# Mutating an antibody Fv against Mediator subunit 31

The target, Mediator of RNA polymerase II transcription subunit 31 from Agaricomycotina: MTDTAAPPIPPEAAAPPDPPVDPVREENRARFEIELEFVQALASPFYLETLAQRGYFLQEEFVNYLKYLLYWKKREYATFLSYPQALHHLELLQEDAFRKALSNHNVIVALDNQQYQHWRTW

The starting antibody Fv: VH: QVQLVQSGAEVKKPGASVKVSCKAFGYNINDFYIHWVRQAPGQGLEWVGWILPAVGLTNYAQKFQGRVTMTRDTSISTAYMELSRLRSDDTAVYYCARSGLYTFEFDIWGQGTMVTVSS VL: DIQMTQSPSSVSASVGDRVTIACRASESISNYLNWYQQRPGKAPQLLIYAASNLHSGVPSRFSGSGSGTDFTLTINSLQPEDFATYYCQQGYSLPLTFGGGTKLEIK

The predicted pose of the binder on its target:
Amino acid sequence: MTDTAAPPIPPEAAAPPDPPVDPVREENRARFEIELEFVQALASPFYLETLAQRGYFLQEEFVNYLKYLLYWKKREYATFLSYPQALHHLELLQEDAFRKALSNHNVIVALDNQQYQHWRTW
Amino acid sequence: QVQLVQSGAEVKKPGASVKVSCKAFGYNINDFYIHWVRQAPGQGLEWVGWILPAVGLTNYAQKFQGRVTMTRDTSISTAYMELSRLRSDDTAVYYCARSGLYTFEFDIWGQGTMVTVSS
Amino acid sequence: DIQMTQSPSSVSASVGDRVTIACRASESISNYLNWYQQRPGKAPQLLIYAASNLHSGVPSRFSGSGSGTDFTLTINSLQPEDFATYYCQQGYSLPLTFGGGTKLEIK
Repeated sequence: MTDTAAPPIPPEAAAPPDPPVDPVREENRARFEIELEFVQALASPFYLETLAQRGYFLQEEFVNYLKYLLYWKKREYATFLSYPQALHHLELLQEDAFRKALSNHNVIVALDNQQYQHWRTW
Repeated sequence: QVQLVQSGAEVKKPGASVKVSCKAFGYNINDFYIHWVRQAPGQGLEWVGWILPAVGLTNYAQKFQGRVTMTRDTSISTAYMELSRLRSDDTAVYYCARSGLYTFEFDIWGQGTMVTVSS
Repeated sequence: DIQMTQSPSSVSASVGDRVTIACRASESISNYLNWYQQRPGKAPQLLIYAASNLHSGVPSRFSGSGSGTDFTLTINSLQPEDFATYYCQQGYSLPLTFGGGTKLEIK
């Protein structure tokens, strides 16, 4: 991720698409790689703050995209994720109160400290 | 109409734990933070921490880290604060208070719960 | 942590007087400064938020000013119900912190 300001481009399919079932096909492979990179970026509290500051959580289509990405919780997709907190944050992002709270930098710091404390006491 | 109602006074011995409840009326608890603030007799106000009930995210003042746990049950619109390994200097009135999601001013306070820790 | 220093710690005044209470932050907190009134045996009540905005239902004799590190609560024409303890609180960064309080007593 060389640009912390911009999320990857969402899939062109506007309808709620089925999860990719055959990643070796060219179309599914590109979508898989884009979504994998984006889901993993959600592990970063500072990236979440960037998304909030840029107004993405105010866009209905983006919120629907976050809901669509919940399929990464399925075993066959979750095994590709390097950061377990990515799925945790994705689940929290389904709550409107959480998306609104991310506009407050103190919440971002608290979220970052909670991840640090968890690692230290693990 | 909008109010926070806390559980009753508690008397505890050193080393015990206490759990204080804070029930919200007249609004959706998921739309606000719940903060906990304590006041020792004759002393000022001290922030303990907050919970965001919608998702259970918490933040505690360092002084209480490892001894305080904040939880909630959104089905009964109630937040909880549990303080463990009590000492005599934990004797205080414990308040819950709410704030909005964007800024941290406390616009509604509970009536307070006196916790007395004595041998 | 941001330390909040209130002065004076107590003040004696008469009904009808004008009183000014100061609050100083150890570093800039922009306008994220709130004021509370606490009557004896009662929970605190929000008076002013964001340095200068009156909370709903608060009489206009209360006003707040300041930004950065130096803030003031002013009470014009004191009333009997105004004899209480006043606290400032910064909402700028965690942990949230309060001033030590100013007790306003009748002369």

The site runs from target L92 to Q114 and is mostly helical, with E95 and N104 in loops. It mixes nonpolar residues, such as F98, V107, A110 and L111, with polar ones, such as K100, S103 and N106.

Antibody residues are marked VH or VL, and unmarked residues belong to the target. Numbering is sequential along each chain and follows no antibody scheme. Each variant is made from the parent, the best design so far. All structures and binding effects here are computed, and none is measured.

## 1. VH N30→D + VH L52→G + VH L57→F

Problem: In predicted binding, is this variant an improvement or a regression over the parent?

Solution: A large regression. In the parent's CDR-H2, VH L57 rests against L111 and VH L52 grazes A97, F98 and A101. VH N30, in CDR-H1, just reaches A97. The variant has no reliable pose, so its contacts are unknown. Glycine may leave a gap, or phenylalanine may crowd L111, but the effects cannot be separated.

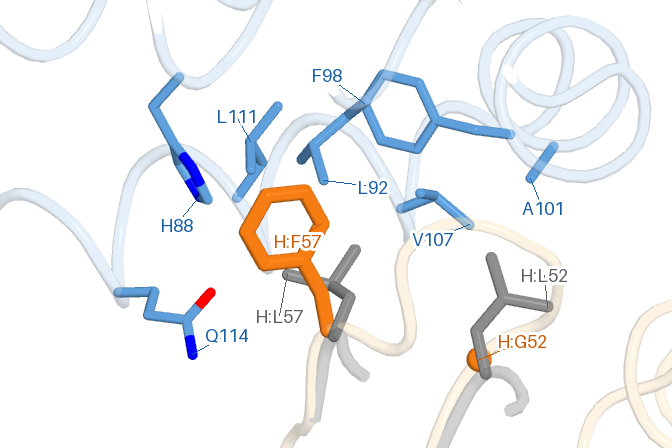
VH L57→F + VH L52→G, overlaid on the parent's pose near F98, V107 and L111, with old side chains gray, new ones orange and target residues blue. Only one of the repeated predictions is pictured each time, with dashes for its possible hydrogen bonds; the text follows the consensus of the predictions, so the two can differ.

## 2. VH W50→Y + VH N59→F

Problem: Is this pair expected to be a help, a hindrance, or neither for binding?

Solution: A major hindrance. VH W50 and VH N59, both in CDR-H2, sit against A110 in the parent, while the variant cannot be placed with confidence. Alanine's small side chain lets neighbors approach the helix closely, so shrinking one and enlarging the other may spoil a snug fit.

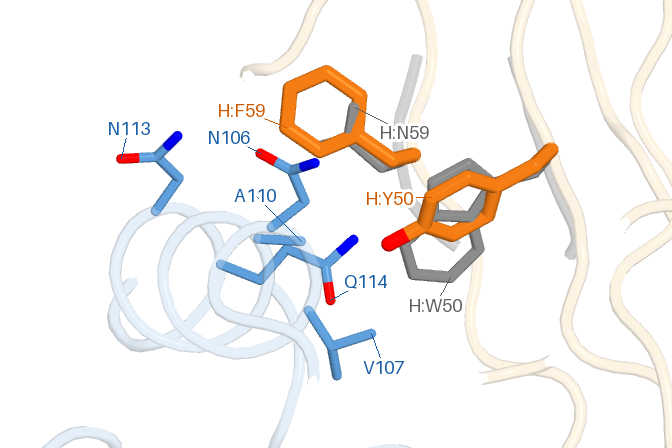
VH W50→Y + VH N59→F beside V107, A110 and Q114.

## 3. VH L52→V + VH F104→T

Problem: Do these mutations improve predicted affinity for the target?

Solution: No, predicted affinity drops sharply. The parent lays VH F104, in CDR-H3, against N106, and VH L52 lightly brushes A97, F98 and A101. No dependable complex emerges for the variant. Both replacements are smaller, and threonine plausibly cannot supply the broad surface of the ring.

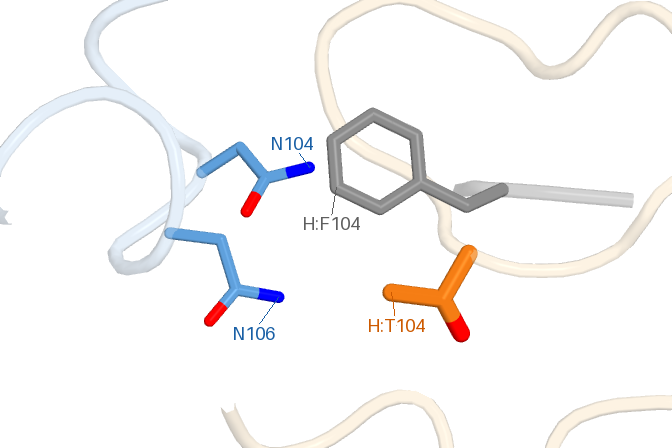
VH F104→T beside N104 and N106.

## 4. VH L52→F + VH Y102→V

Problem: Does modelled binding improve or regress with this pair?

Solution: It regresses badly. In the parent's CDR-H3, VH Y102 leans on K100 and S103, and its backbone hydrogen-bonds to N104. The variant's position is too uncertain to assign contacts. Phenylalanine may fit poorly in place of VH L52, or the β-branched valine may reshape CDR-H3.

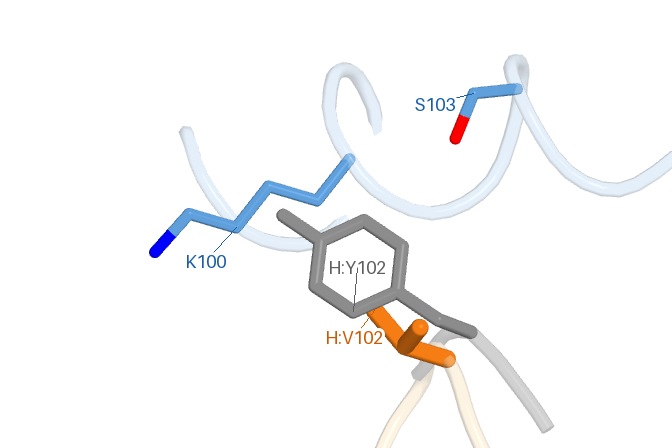
VH Y102→V beside K100 and S103.

## 5. VH N30→T + VH Y102→Q + VH T103→P

Problem: What is the predicted verdict on these mutations: a help, a hindrance, or neither?

Solution: A severe hindrance, with no trustworthy pose. In the parent, VH N30 only skims A97, VH Y102 engages K100, S103 and N104, and VH T103 has no lasting contact. Proline restricts the backbone and removes an amide hydrogen, so it could distort CDR-H3 even from there, although this variant does not isolate it.

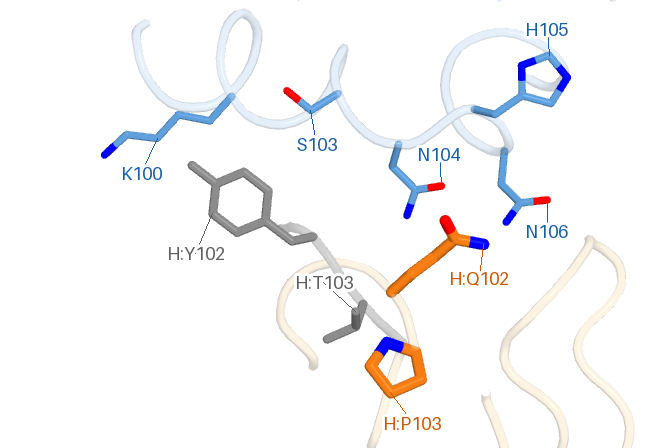
VH Y102→Q + VH T103→P, overlaid on the parent's pose near K100, S103 and N104.

## 6. VH Y33→F + VH Y102→P

Problem: Does this pair raise the computed affinity?

Solution: No, computed affinity is about steady, and the parent is kept. In CDR-H1, VH Y33 grazes A101 and V107, whereas phenylalanine settles against V107. VH P102 gives up the tyrosine's packing on K100 and S103 but keeps the backbone hydrogen bond to N104, and VH L101 gains contact with A101 and N104. Gains may offset losses, and the ring at VH position 102 appears dispensable.

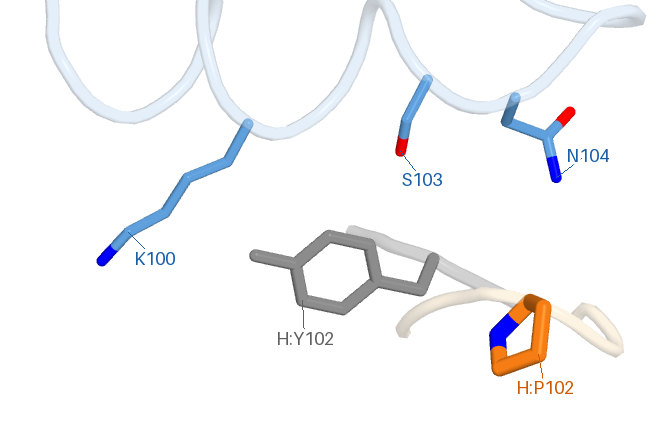
VH Y102→P beside K100, S103 and N104.

## 7. VH N59→K + VH Y102→W

Problem: For predicted binding, is this variant an improvement or a regression?

Solution: A steep regression. The parent meets A110 with VH N59, and K100 and S103 with VH Y102. The variant finds no convincing placement. Lysine brings a long, charged side chain to a small nonpolar contact, and tryptophan adds bulk to CDR-H3, so either could be responsible.

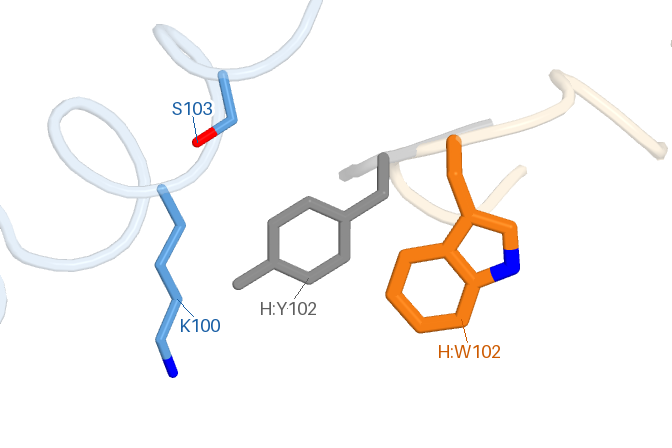
VH Y102→W, overlaid on the parent's pose near K100 and S103.

## 8. VH L52→F + VH L101→M + VH Y102→D

Problem: Are these mutations predicted to help binding, hinder it, or do neither?

Solution: They hinder it greatly, leaving the modelled pose unresolved. In the parent, VH L101 of CDR-H3 nestles against A97 and K100, beside the VH Y102 contacts with K100 and S103. Methionine is nonpolar too but lacks leucine's branched shape, and aspartate is costly to shield from water. VH L52→F, shared with variant 4, is another possible cause.

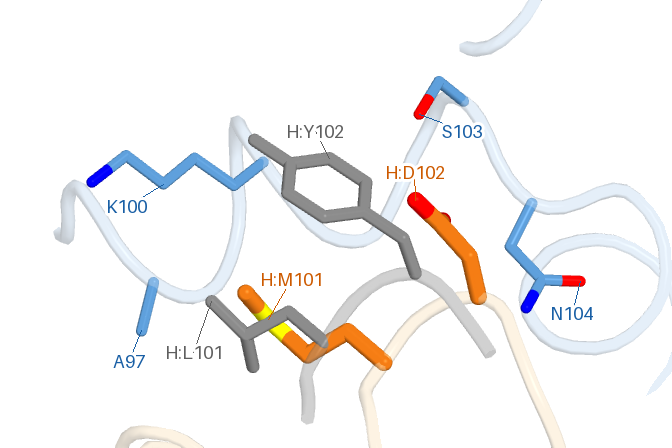
VH L101→M + VH Y102→D beside A97, K100, S103 and N104.

## 9. VH A54→H + VH V55→N + VH N59→V

Problem: Do these CDR-H2 mutations improve the expected affinity?

Solution: No, expected affinity falls steeply. In the parent, VH V55 tucks against L92, E95 and F98, VH A54 brushes E95 and A97, and VH N59 meets A110. The variant yields no reliable contacts. Polar asparagine probably suits the L92 and F98 surface poorly, and histidine may need more room than is available.

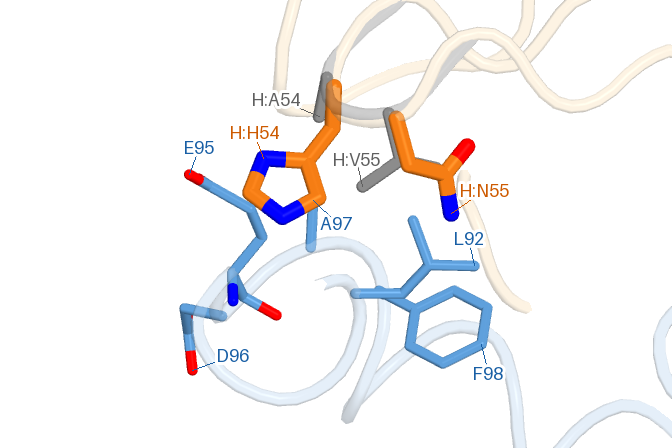
VH A54→H + VH V55→N, overlaid on the parent's pose near L92, E95, A97 and F98.

## 10. VH Y33→V + VH L101→D + VH Y102→E

Problem: Is modelled binding better or worse than the parent's?

Solution: Far worse, and no clear pose results. The mutations replace the ring that grazes A101 and V107, the leucine on A97 and K100, and the tyrosine on K100 and S103. Two acids near K100 might look attractive, but a lysine also offers a hydrocarbon stem. Losing nonpolar packing there may outweigh any charge attraction.

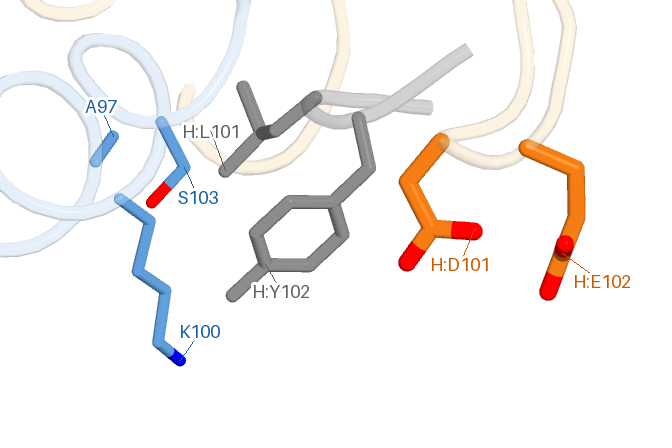
VH L101→D + VH Y102→E, overlaid on the parent's pose near A97, K100 and S103.

## 11. VH Y102→Q + VL L94→Q

Problem: Is this pair a help, a hindrance, or neither for predicted binding?

Solution: A help, and this variant becomes the parent. In CDR-L3, VL Q94 keeps the leucine's packing and backbone hydrogen bond with N106, and its side-chain amide adds a bond to the N106 backbone. VH Q102 no longer packs against K100 but retains S103 and the backbone bond to N104. Elsewhere, VH Y33 and VH W50 close onto V107, and the VH T58 backbone bonds to Q114.

The added hydrogen bonds plausibly contribute, though neither mutation is tested alone. VH Y102→Q also appears in variant 5, so its companions evidently matter.

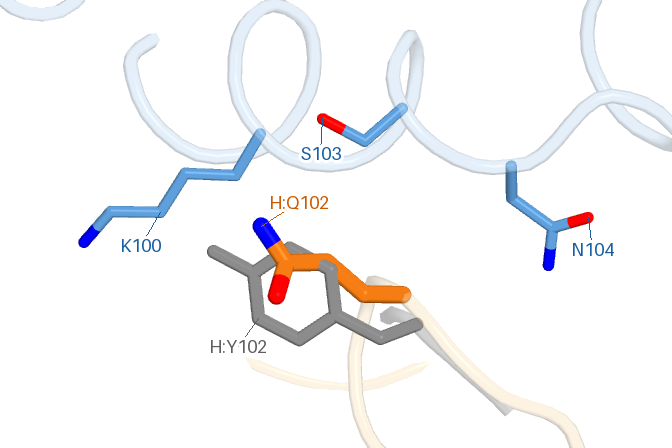
VH Y102→Q beside K100, S103 and N104.

## 12. VH T58→A + VH F104→Y + VL S93→D

Problem: Do these mutations improve on the parent's predicted affinity?

Solution: No, predicted affinity drops a long way. In the parent, VH T58 bonds to Q114, VH F104 lies against N104 and N106, and VL S93 skims N106. The variant has no credible pose. Alanine could in principle keep a bond made by the backbone, so the added hydroxyl or negative charge near N106 may be the likelier cause.

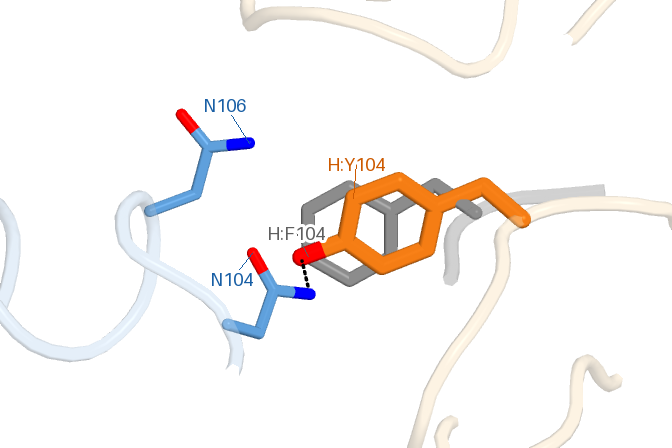
VH F104→Y beside N104 and N106.

## 13. VH W50→Y + VH L52→E

Problem: In computed binding, is this pair an improvement or a regression?

Solution: A large regression, with no settled placement. In the parent, VH W50 covers V107 and A110, and VH L52 presses on F98. Tyrosine offers less surface and glutamate puts a charge by a nonpolar patch, so both may weaken the packing. The same tryptophan mutation appears in variant 2, also with a partner.

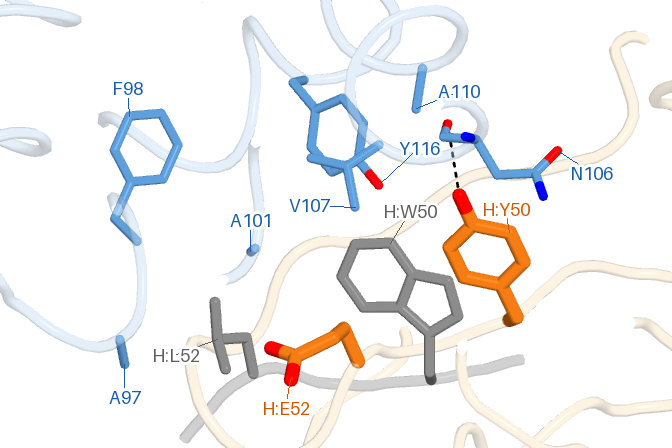
VH W50→Y + VH L52→E beside F98, A101, V107 and A110.

## 14. VH F32→Y + VH Y33→M + VH T103→S

Problem: Should these mutations be expected to help binding, hinder it, or do neither?

Solution: They are predicted to help, and all three are carried forward. VH Y32, like the phenylalanine before it, makes no stable target contact. VH M33 only grazes A101 and V107, where tyrosine rests firmly on V107, and VH S103 brushes N104 as threonine does. These contacts do not explain the gain.

Nearby, VH L101 gains packing on A101 and takes over the backbone bond to N104 from VH Q102, whose side chain now bonds to the K100 backbone. The mutations may therefore act indirectly, by letting CDR-H3 settle differently.

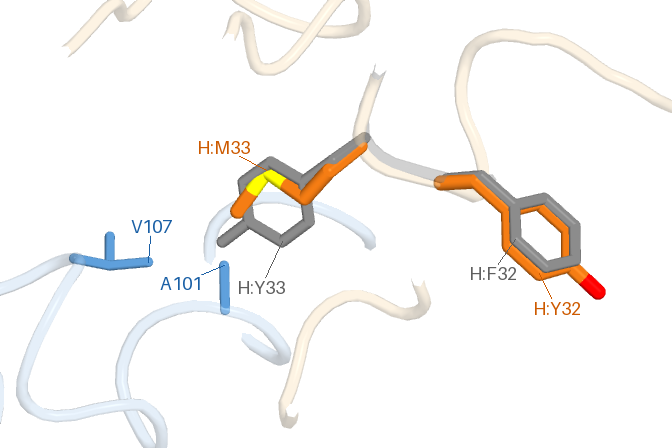
VH F32→Y + VH Y33→M, shown with A101 and V107.

## The resulting design and what the target wants

Variant 14 is the best overall, with far better predicted binding than the start. It carries VH F32→Y + VH Y33→M + VH Y102→Q + VH T103→S + VL L94→Q.

Its sequence: VH: QVQLVQSGAEVKKPGASVKVSCKAFGYNINDYMIHWVRQAPGQGLEWVGWILPAVGLTNYAQKFQGRVTMTRDTSISTAYMELSRLRSDDTAVYYCARSGLQSFEFDIWGQGTMVTVSS VL: DIQMTQSPSSVSASVGDRVTIACRASESISNYLNWYQQRPGKAPQLLIYAASNLHSGVPSRFSGSGSGTDFTLTINSLQPEDFATYYCQQGYSQPLTFGGGTKLEIK

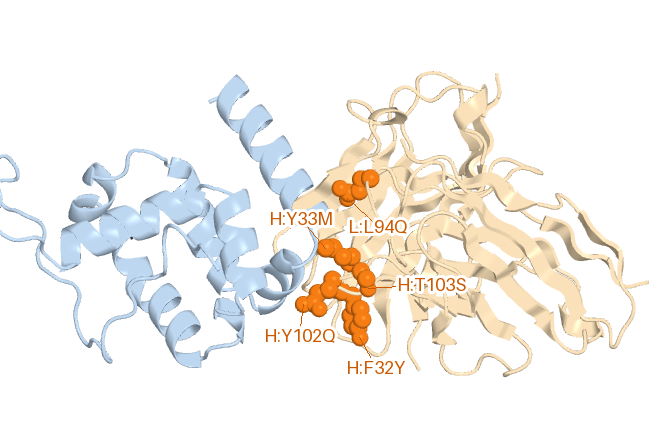
The whole final complex, with the target pale blue, the binder pale orange and side chains that differ from the start as orange spheres.

The predictions favor a largely nonpolar CDR-H2 against the helices: tryptophan at VH 50 on V107 and A110, leucine at VH 52 on F98, valine at VH 55 on L92, E95 and F98, and leucine at VH 57 on L111. VH N59 adds contact with A110, and the VH T58 backbone bonds to Q114. In CDR-H3, they favor keeping VH L101 on A97, K100 and A101, and the VH F104 ring on N104 and N106.

Where the target offers its backbone, the predictions favor glutamine, with VH Q102 reaching K100 and VL Q94 reaching N106. Backbone bonds from VH L101 to N104, and from VL Y92 and VL Q94 to N106, complete the network. VH positions 33 and 102 accept some variety and need not be aromatic.

The predictions disfavor resizing the retained packing residues or putting polar or charged groups in place of the nonpolar ones. Every variant that alters VH 50, 52, 55, 57, 59, 101 or 104 fares far worse, although each carries several mutations, so the blame for any one remains an inference.